# Shaping a nanobody to an FCD domain-containing protein

The target is an FCD domain-containing protein from Sphingomonadales, possibly a single domain of it: MASLATELPRQIQRVQEEVIPLYESLRGMPNVMVEPTIAMMKHACNEAIKAAASGDVIAMMRWHEELKGIEA

The starting binder is a nanobody (VHH): QVQLVESGGGSAQPGGSLRLSCAVSGSNFSTLIMGWFRQAPGKQRELVARIYRVFGPKNYADSVKGRFTISRDNGWNTVYLQSNSLKPEDSAVYYCNVIVYDAAGREIQEYWGQGTQVTVSS

Residues are numbered sequentially along each chain, not by an antibody scheme. Every structure and binding effect here is computed rather than measured.

The site is largely hydrophobic. Target helices supply L22, Y23, L26, T37, M40 and M41, while target loops supply M29, N31 to M33, and I70 to A72. At the start, the binder's CDR1 meets target L22, V32 and A72, and its CDR3 meets L22, L26 and M29. CDR2 reaches the N31–M33 loop, the surface around M41, and E71.

Each design mutates the template, meaning the best design so far, and is compared with it.

## Design 1: I99→L

Problem: Is the I99→L variant predicted to be a poorer binder than the template?

Solution: Yes, a poorer binder. In CDR3, I99 rests against target M29, and with leucine the complex cannot be modelled reliably. The two side chains are equally large but branch differently, so shape may matter here. I99 stays.

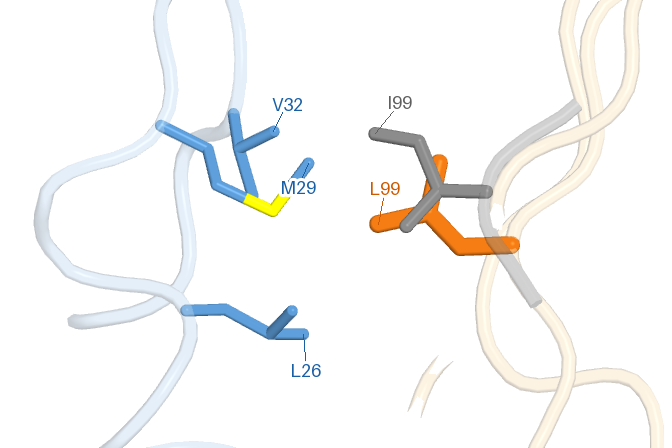
Binder I99→L, with the old side chain in gray, the new one in orange, and target L26, M29 and V32 in blue. Throughout, dashed lines are the polar contacts of just the one model drawn; the text follows the consensus of the predictions, so the two can differ.

## Design 2: L32→F and Y101→L

Problem: Is this double mutant expected to outperform the template at binding?

Solution: No, it is expected to underperform. L32 in CDR1 touches target L22 and A72, and Y101 in CDR3 also leans on L22. The variant finds no dependable binding position. Resizing both partners of L22 may spoil the fit, though neither mutation can be blamed individually. Both are dropped.

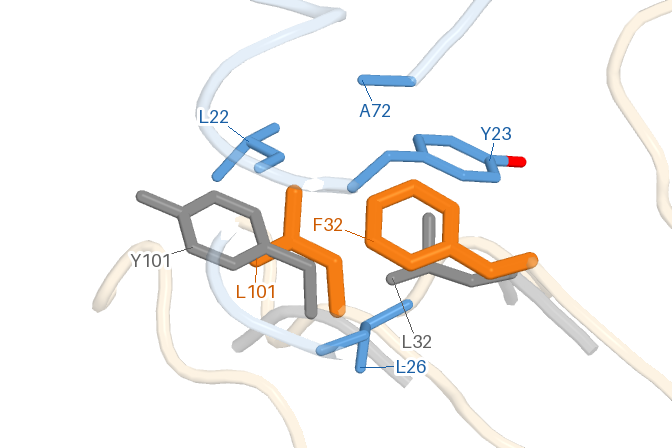
Binder L32→F and Y101→L near target L22, Y23, L26 and A72.

## Design 3: P57→I and A103→R

Problem: What is your best estimate: do P57→I and A103→R strengthen, weaken or preserve binding?

Solution: They strengthen it, by the computed estimate. In CDR2, P57 only grazes target T37, whereas isoleucine settles against it, perhaps by reaching its methyl group. In CDR3, A103 has no lasting contact, while the longer arginine just reaches target A72. Either mutation could account for the gain, and both enter the template.

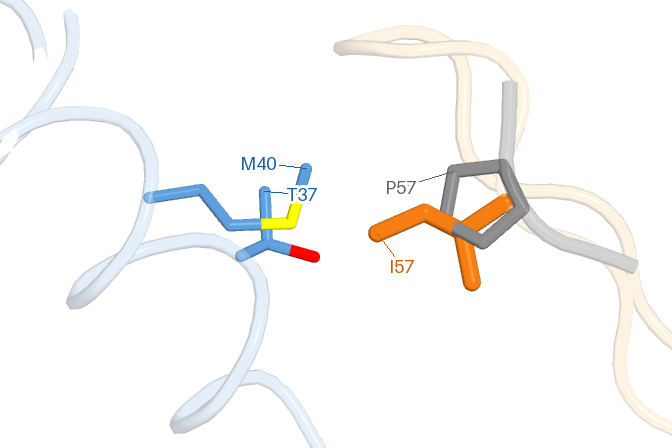
Binder P57→I beside target T37 and M40.

## Design 4: Q109→Y

Problem: Is Q109→Y tolerated without loss of predicted affinity?

Solution: Yes, with predicted affinity about unchanged. Neither residue at this CDR3 position holds onto the target, so the ring has little to offer. Elsewhere, binder I57 gains target M40, while V54 loses a backbone hydrogen bond to Y23 and F55 loses T37. The template keeps Q109.

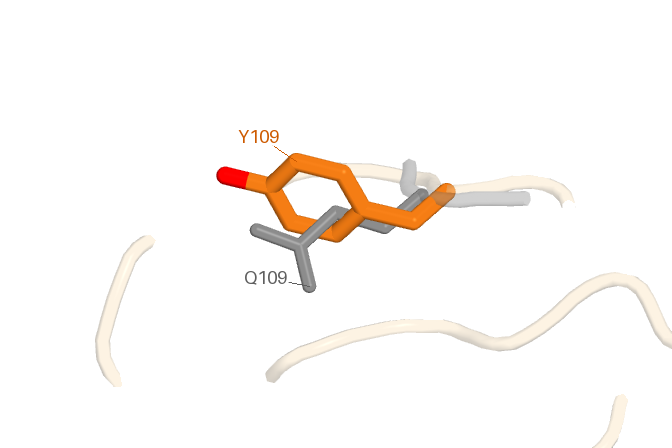
Binder Q109→Y, with no target residue near enough to draw.

## Design 5: F55→V and E110→L

Problem: Do F55→V and E110→L strengthen predicted binding to the target?

Solution: No, predicted binding gets far weaker. F55 in CDR2 covers target T37, M40, M41 and I70, and E110 in CDR3 lies against M29. The variant's placement becomes uncertain. Valine is probably too small to replace the ring, but the second mutation may contribute too. Neither is kept.

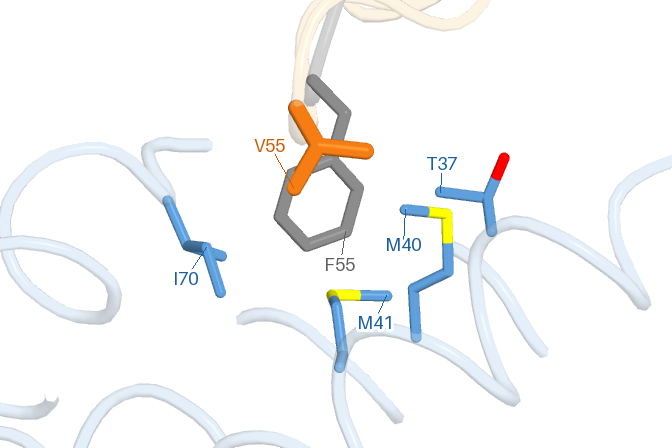
Binder F55→V against target T37, M40, M41 and I70.

## Design 6: F55→T and Y101→P

Problem: True or false: F55→T with Y101→P makes a weaker binder in the model.

Solution: True, it is predicted to be far weaker, and no trustworthy complex emerges. Threonine offers a small, polar side chain to the greasy target patch that F55 covers. Proline removes the ring resting on target L22 and constrains the CDR3 backbone. Either could be responsible, and the template is unchanged.

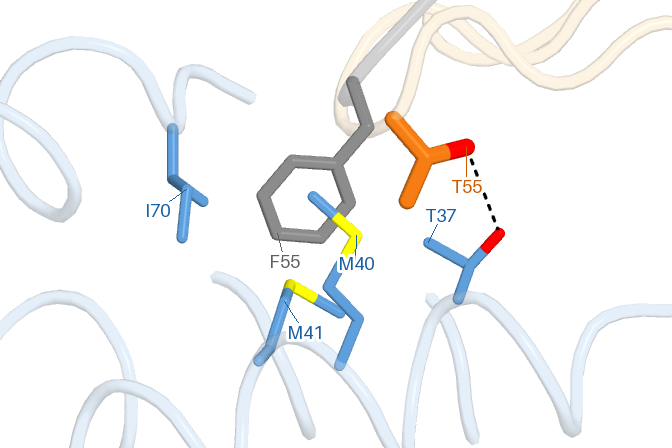
Binder F55→T facing target T37, M40, M41 and I70.

## Design 7: R50→K

Problem: Is the R50→K variant a poorer binder than the template, as modelled?

Solution: No, it is predicted to be roughly equivalent. Both arginine and lysine at this CDR2 position hydrogen-bond to the backbone of target N31, so one long, positive donor seems to stand in for the other. Binder L32 adds a backbone hydrogen bond to target Y23 without evident benefit. R50 remains in the template.

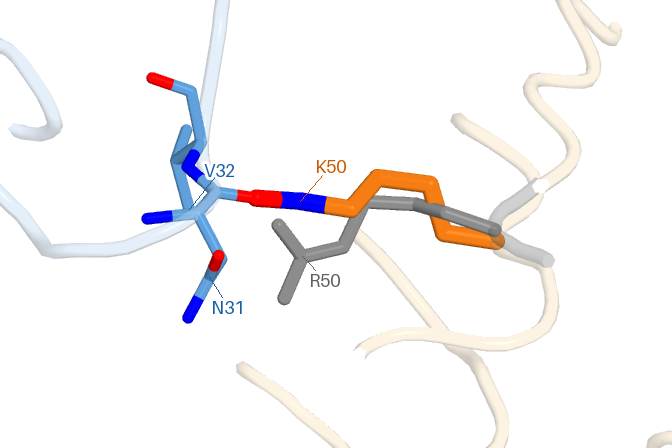
Binder R50→K next to target N31 and V32.

## Design 8: I33→V

Problem: Does the I33→V variant outperform the template in predicted binding?

Solution: No, it is predicted to underperform. In CDR1, I33 brushes target L26 and V32, while valine, one carbon smaller, brushes only L26. Binder Y52 gains target V34, and R53 gains a backbone hydrogen bond to Y23. These small shifts do not clearly explain the decline. The mutation is set aside.

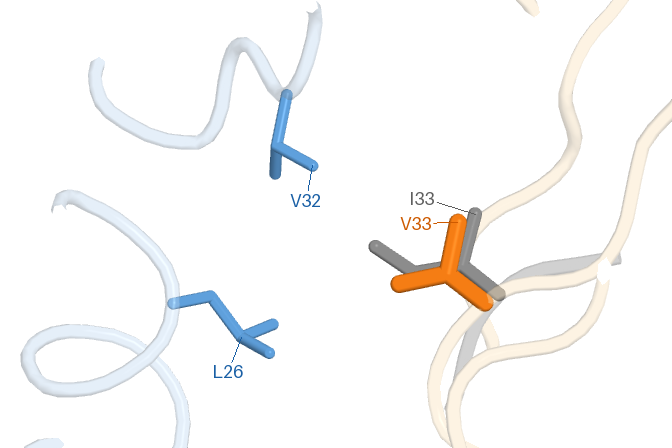
Binder I33→V near target L26 and V32.

## Design 9: D102→T

Problem: Would you estimate that D102→T strengthens, weakens or preserves binding?

Solution: It roughly preserves it, by this prediction. Neither aspartate nor threonine at this CDR3 position makes a stable contact with the target, which may be why removing the charge matters little. D102 is retained.

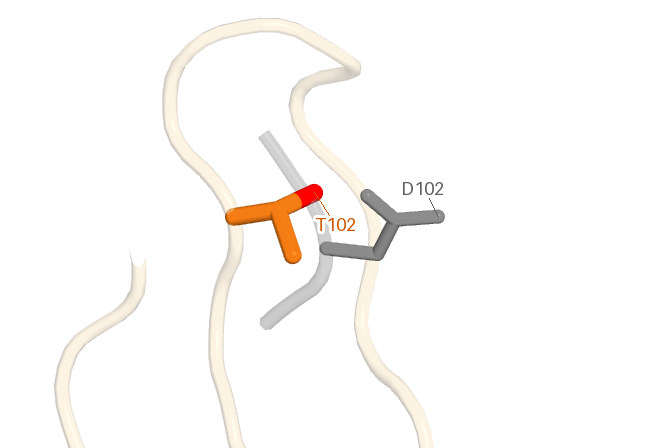
Binder D102→T, with no target residue in drawing range.

## Design 10: R50→H

Problem: Is R50→H tolerated without loss of modelled affinity?

Solution: Yes, and predicted affinity even improves. Histidine keeps the hydrogen bond to the backbone of target N31, as lysine does, so that bond alone cannot explain the gain. A compact, mostly neutral ring may suit this largely nonpolar loop better than either flexible, charged chain. H50 joins the template.

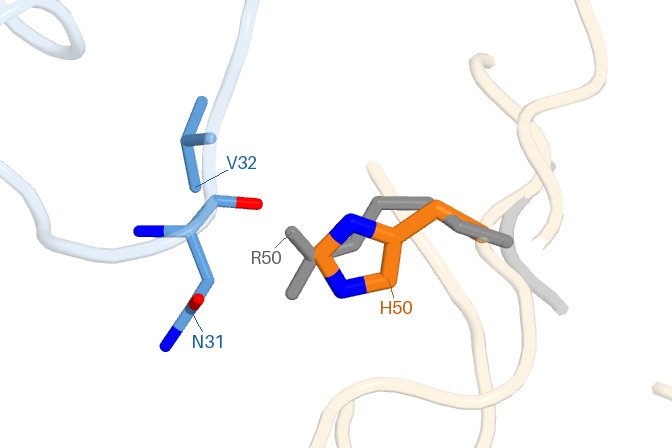
Binder R50→H alongside target N31 and V32.

## Design 11: F55→E

Problem: Is F55→E expected to strengthen binding to the target?

Solution: No, binding is expected to get far weaker. Of the phenylalanine's target partners, T37, M40, M41 and I70, glutamate keeps only M40, and it brings a negative charge close to target E66. Binder H50 also loses its bond to N31, although Y52 gains V34. Lost hydrophobic contact and charge repulsion are the likely causes. F55 stays.

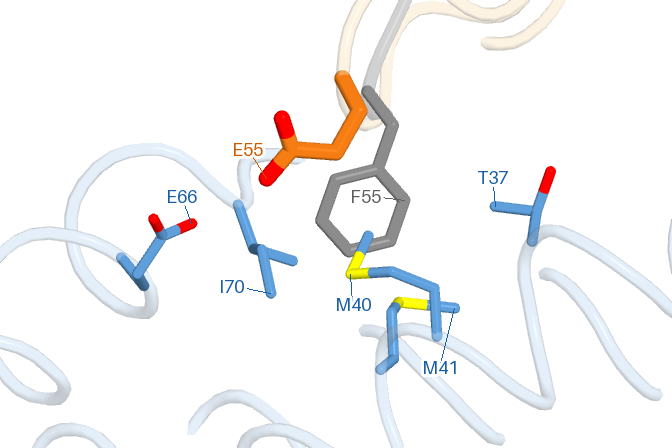
Binder F55→E among target T37, M40, M41, E66 and I70.

## Design 12: Y52→K and V54→M

Problem: True or false: Y52→K with V54→M weakens predicted binding.

Solution: True, predicted binding becomes far weaker. In CDR2, Y52 lies against target M33 and hydrogen-bonds to its backbone. V54 nestles among Y23, T37, M41 and I70, with a backbone hydrogen bond to Y23. The variant cannot be placed with any certainty. Lysine gives up the ring and methionine may crowd the valine's niche, but their effects cannot be separated. Both are discarded.

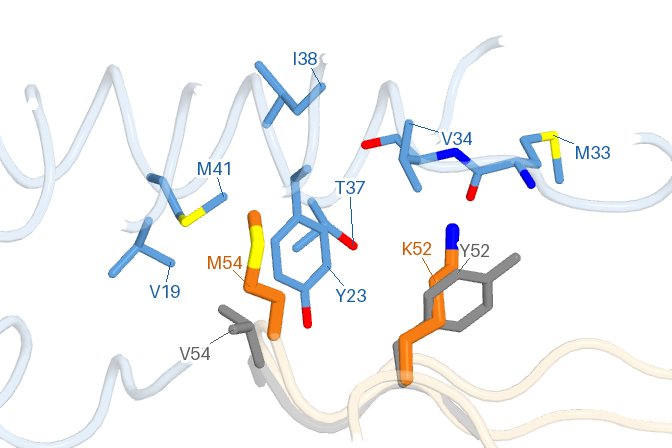
Binder Y52→K and V54→M, laid onto the earlier design's pose, with target Y23, M33, V34, T37 and M41 among the residues drawn.

## Design 13: I33→Y

Problem: Should the I33→Y variant be a poorer binder than the template, by prediction?

Solution: Yes, a far poorer one is predicted. In this template, binder I33 sits against target V32, and with tyrosine the model settles on no convincing arrangement. The large ring probably lacks room there. It is not carried forward.

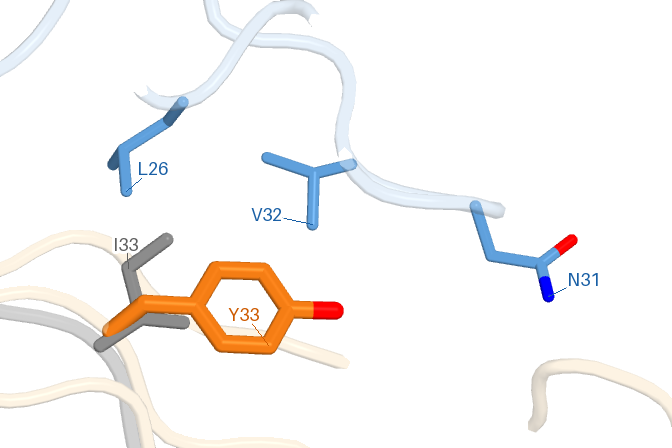
Binder I33→Y near target L26, N31 and V32.

## Design 14: I33→V

Problem: Is I33→V, now made alongside H50, predicted to outperform the template?

Solution: Yes, it is predicted to outperform. Valine gives up the contact with target V32 and lightly touches L26, while binder I57 gains target P36. The template differs from that of design 8 only by R50→H, so the value of valine appears to depend on position 50. Both positions border target V32 and may share space, though the contacts do not establish this. V33 enters the template.

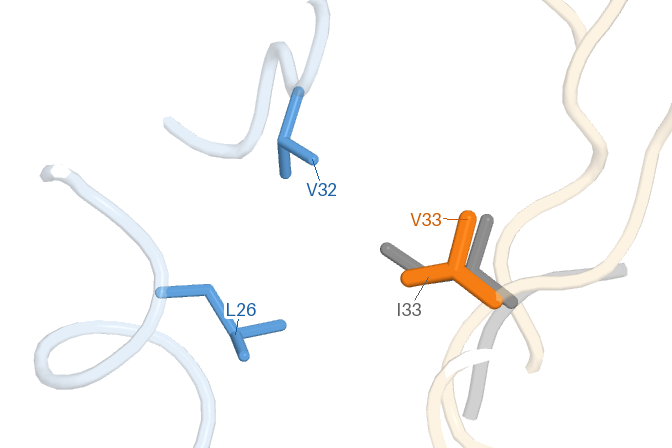
Binder I33→V beside target L26 and V32.

## Design 15: A104→D

Problem: What is your estimate for A104→D: stronger, weaker or preserved binding?

Solution: Stronger, by the computed estimate. Neither alanine nor aspartate at this CDR3 position engages the target consistently, so contacts do not explain the result. An effect on the loop's shape is conceivable. D104 is carried forward.

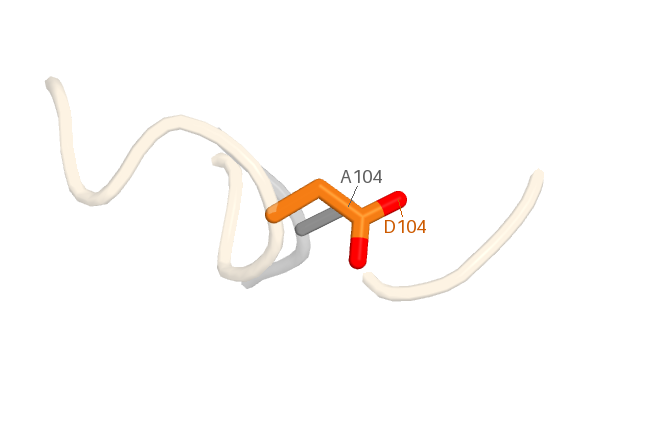
Binder A104→D, with no target residue close enough to show.

## Design 16: F55→W and I108→H

Problem: Are F55→W and I108→H tolerated without loss of predicted affinity?

Solution: No, much of the predicted affinity is lost. Tryptophan keeps target M40, M41 and I70, loses T37, and reaches A44 and E66, hydrogen-bonding to the E66 backbone. In CDR3, I108 touches target L26, while histidine also meets S25 and M29. Binder R53 gains a salt bridge to E71.

However, binder L47 and H50 lose their hold on target N31, and Y52 loses V34. The new rings may shift the nanobody off that stretch, so extra local contacts need not mean a better fit. Neither mutation can be singled out, and neither is kept.

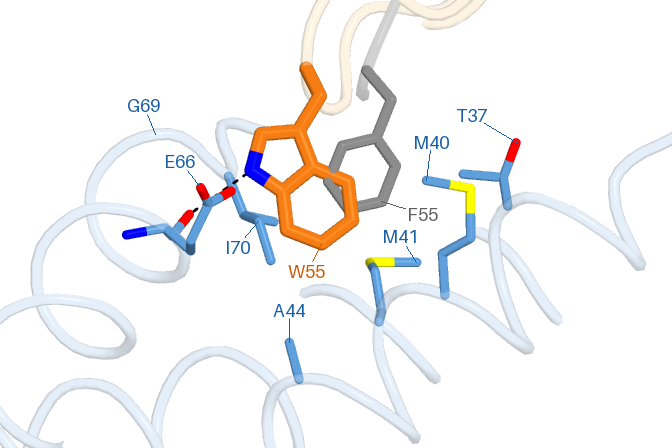
Binder F55→W with nearby target residues, including M40, M41, A44, E66 and I70.

## Design 17: N59→G

Problem: Does N59→G strengthen binding in the model?

Solution: No, predicted binding gets far weaker. N59 in CDR2 rests on target M33, and glycine has no side chain to keep that contact. Binder Y52 gains target V32, but L32 loses Y23, L47 loses N31, and H50 loses V32. The missing support, perhaps with a looser backbone, seems to unsettle the wider interface. N59 stays.

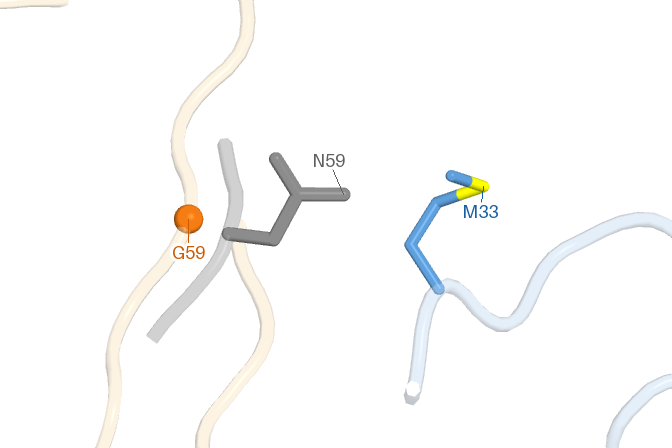
Binder N59→G next to target M33.

## The best design

Design 15 is the best overall, carrying I33→V, R50→H, P57→I, A103→R and A104→D. It is predicted to bind far better than the starting nanobody, with a confidently modelled interface.

Its sequence is: QVQLVESGGGSAQPGGSLRLSCAVSGSNFSTLVMGWFRQAPGKQRELVAHIYRVFGIKNYADSVKGRFTISRDNGWNTVYLQSNSLKPEDSAVYYCNVIVYDRDGREIQEYWGQGTQVTVSS

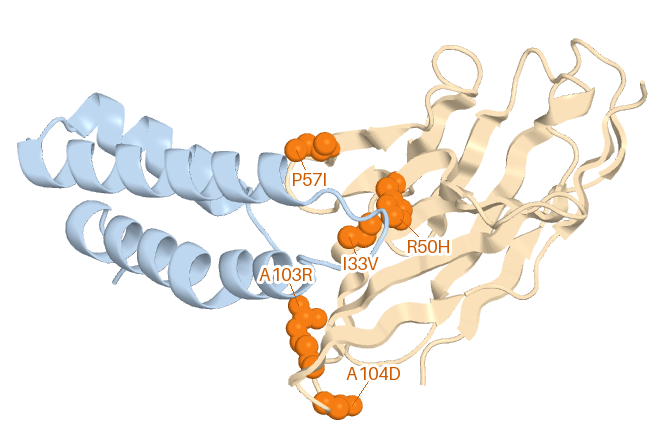
The whole final complex, with the target pale blue, the binder pale orange, and side chains that differ from the start as orange spheres.

## What this target wants from a binder

The predictions favor an interface built around CDR2. Binder F55 and V54 supply a hydrophobic ring and a small branched side chain to the target patch of Y23, T37, M40, M41 and I70, and I57 extends the cover to P36. The target's N31–V34 stretch takes hydrogen bonds to its backbone from binder H50 and Y52, with support from N59 and framework residues F37 and L47. Histidine is favored over arginine or lysine at position 50, and once it is present, valine is favored at 33.

Around target L22, L26 and M29, the favored design keeps the hydrophobic binder residues L32, I99, Y101 and I108, while R103 hydrogen-bonds to the backbone of target A72. Of those hydrophobic residues, only I99 is tested alone. Away from the contacts, positions 102 and 109 tolerate the mutations tried, and aspartate is preferred to alanine at 104 for unclear reasons.

The predictions argue against a negative charge at binder position 55, a bulky ring at 33, glycine at 59 and even leucine at 99. Every variant that replaces F55 fares far worse, though most carry a second mutation. Overall, they favor closely fitted hydrophobic side chains and an intact grip on the target's N31 loop.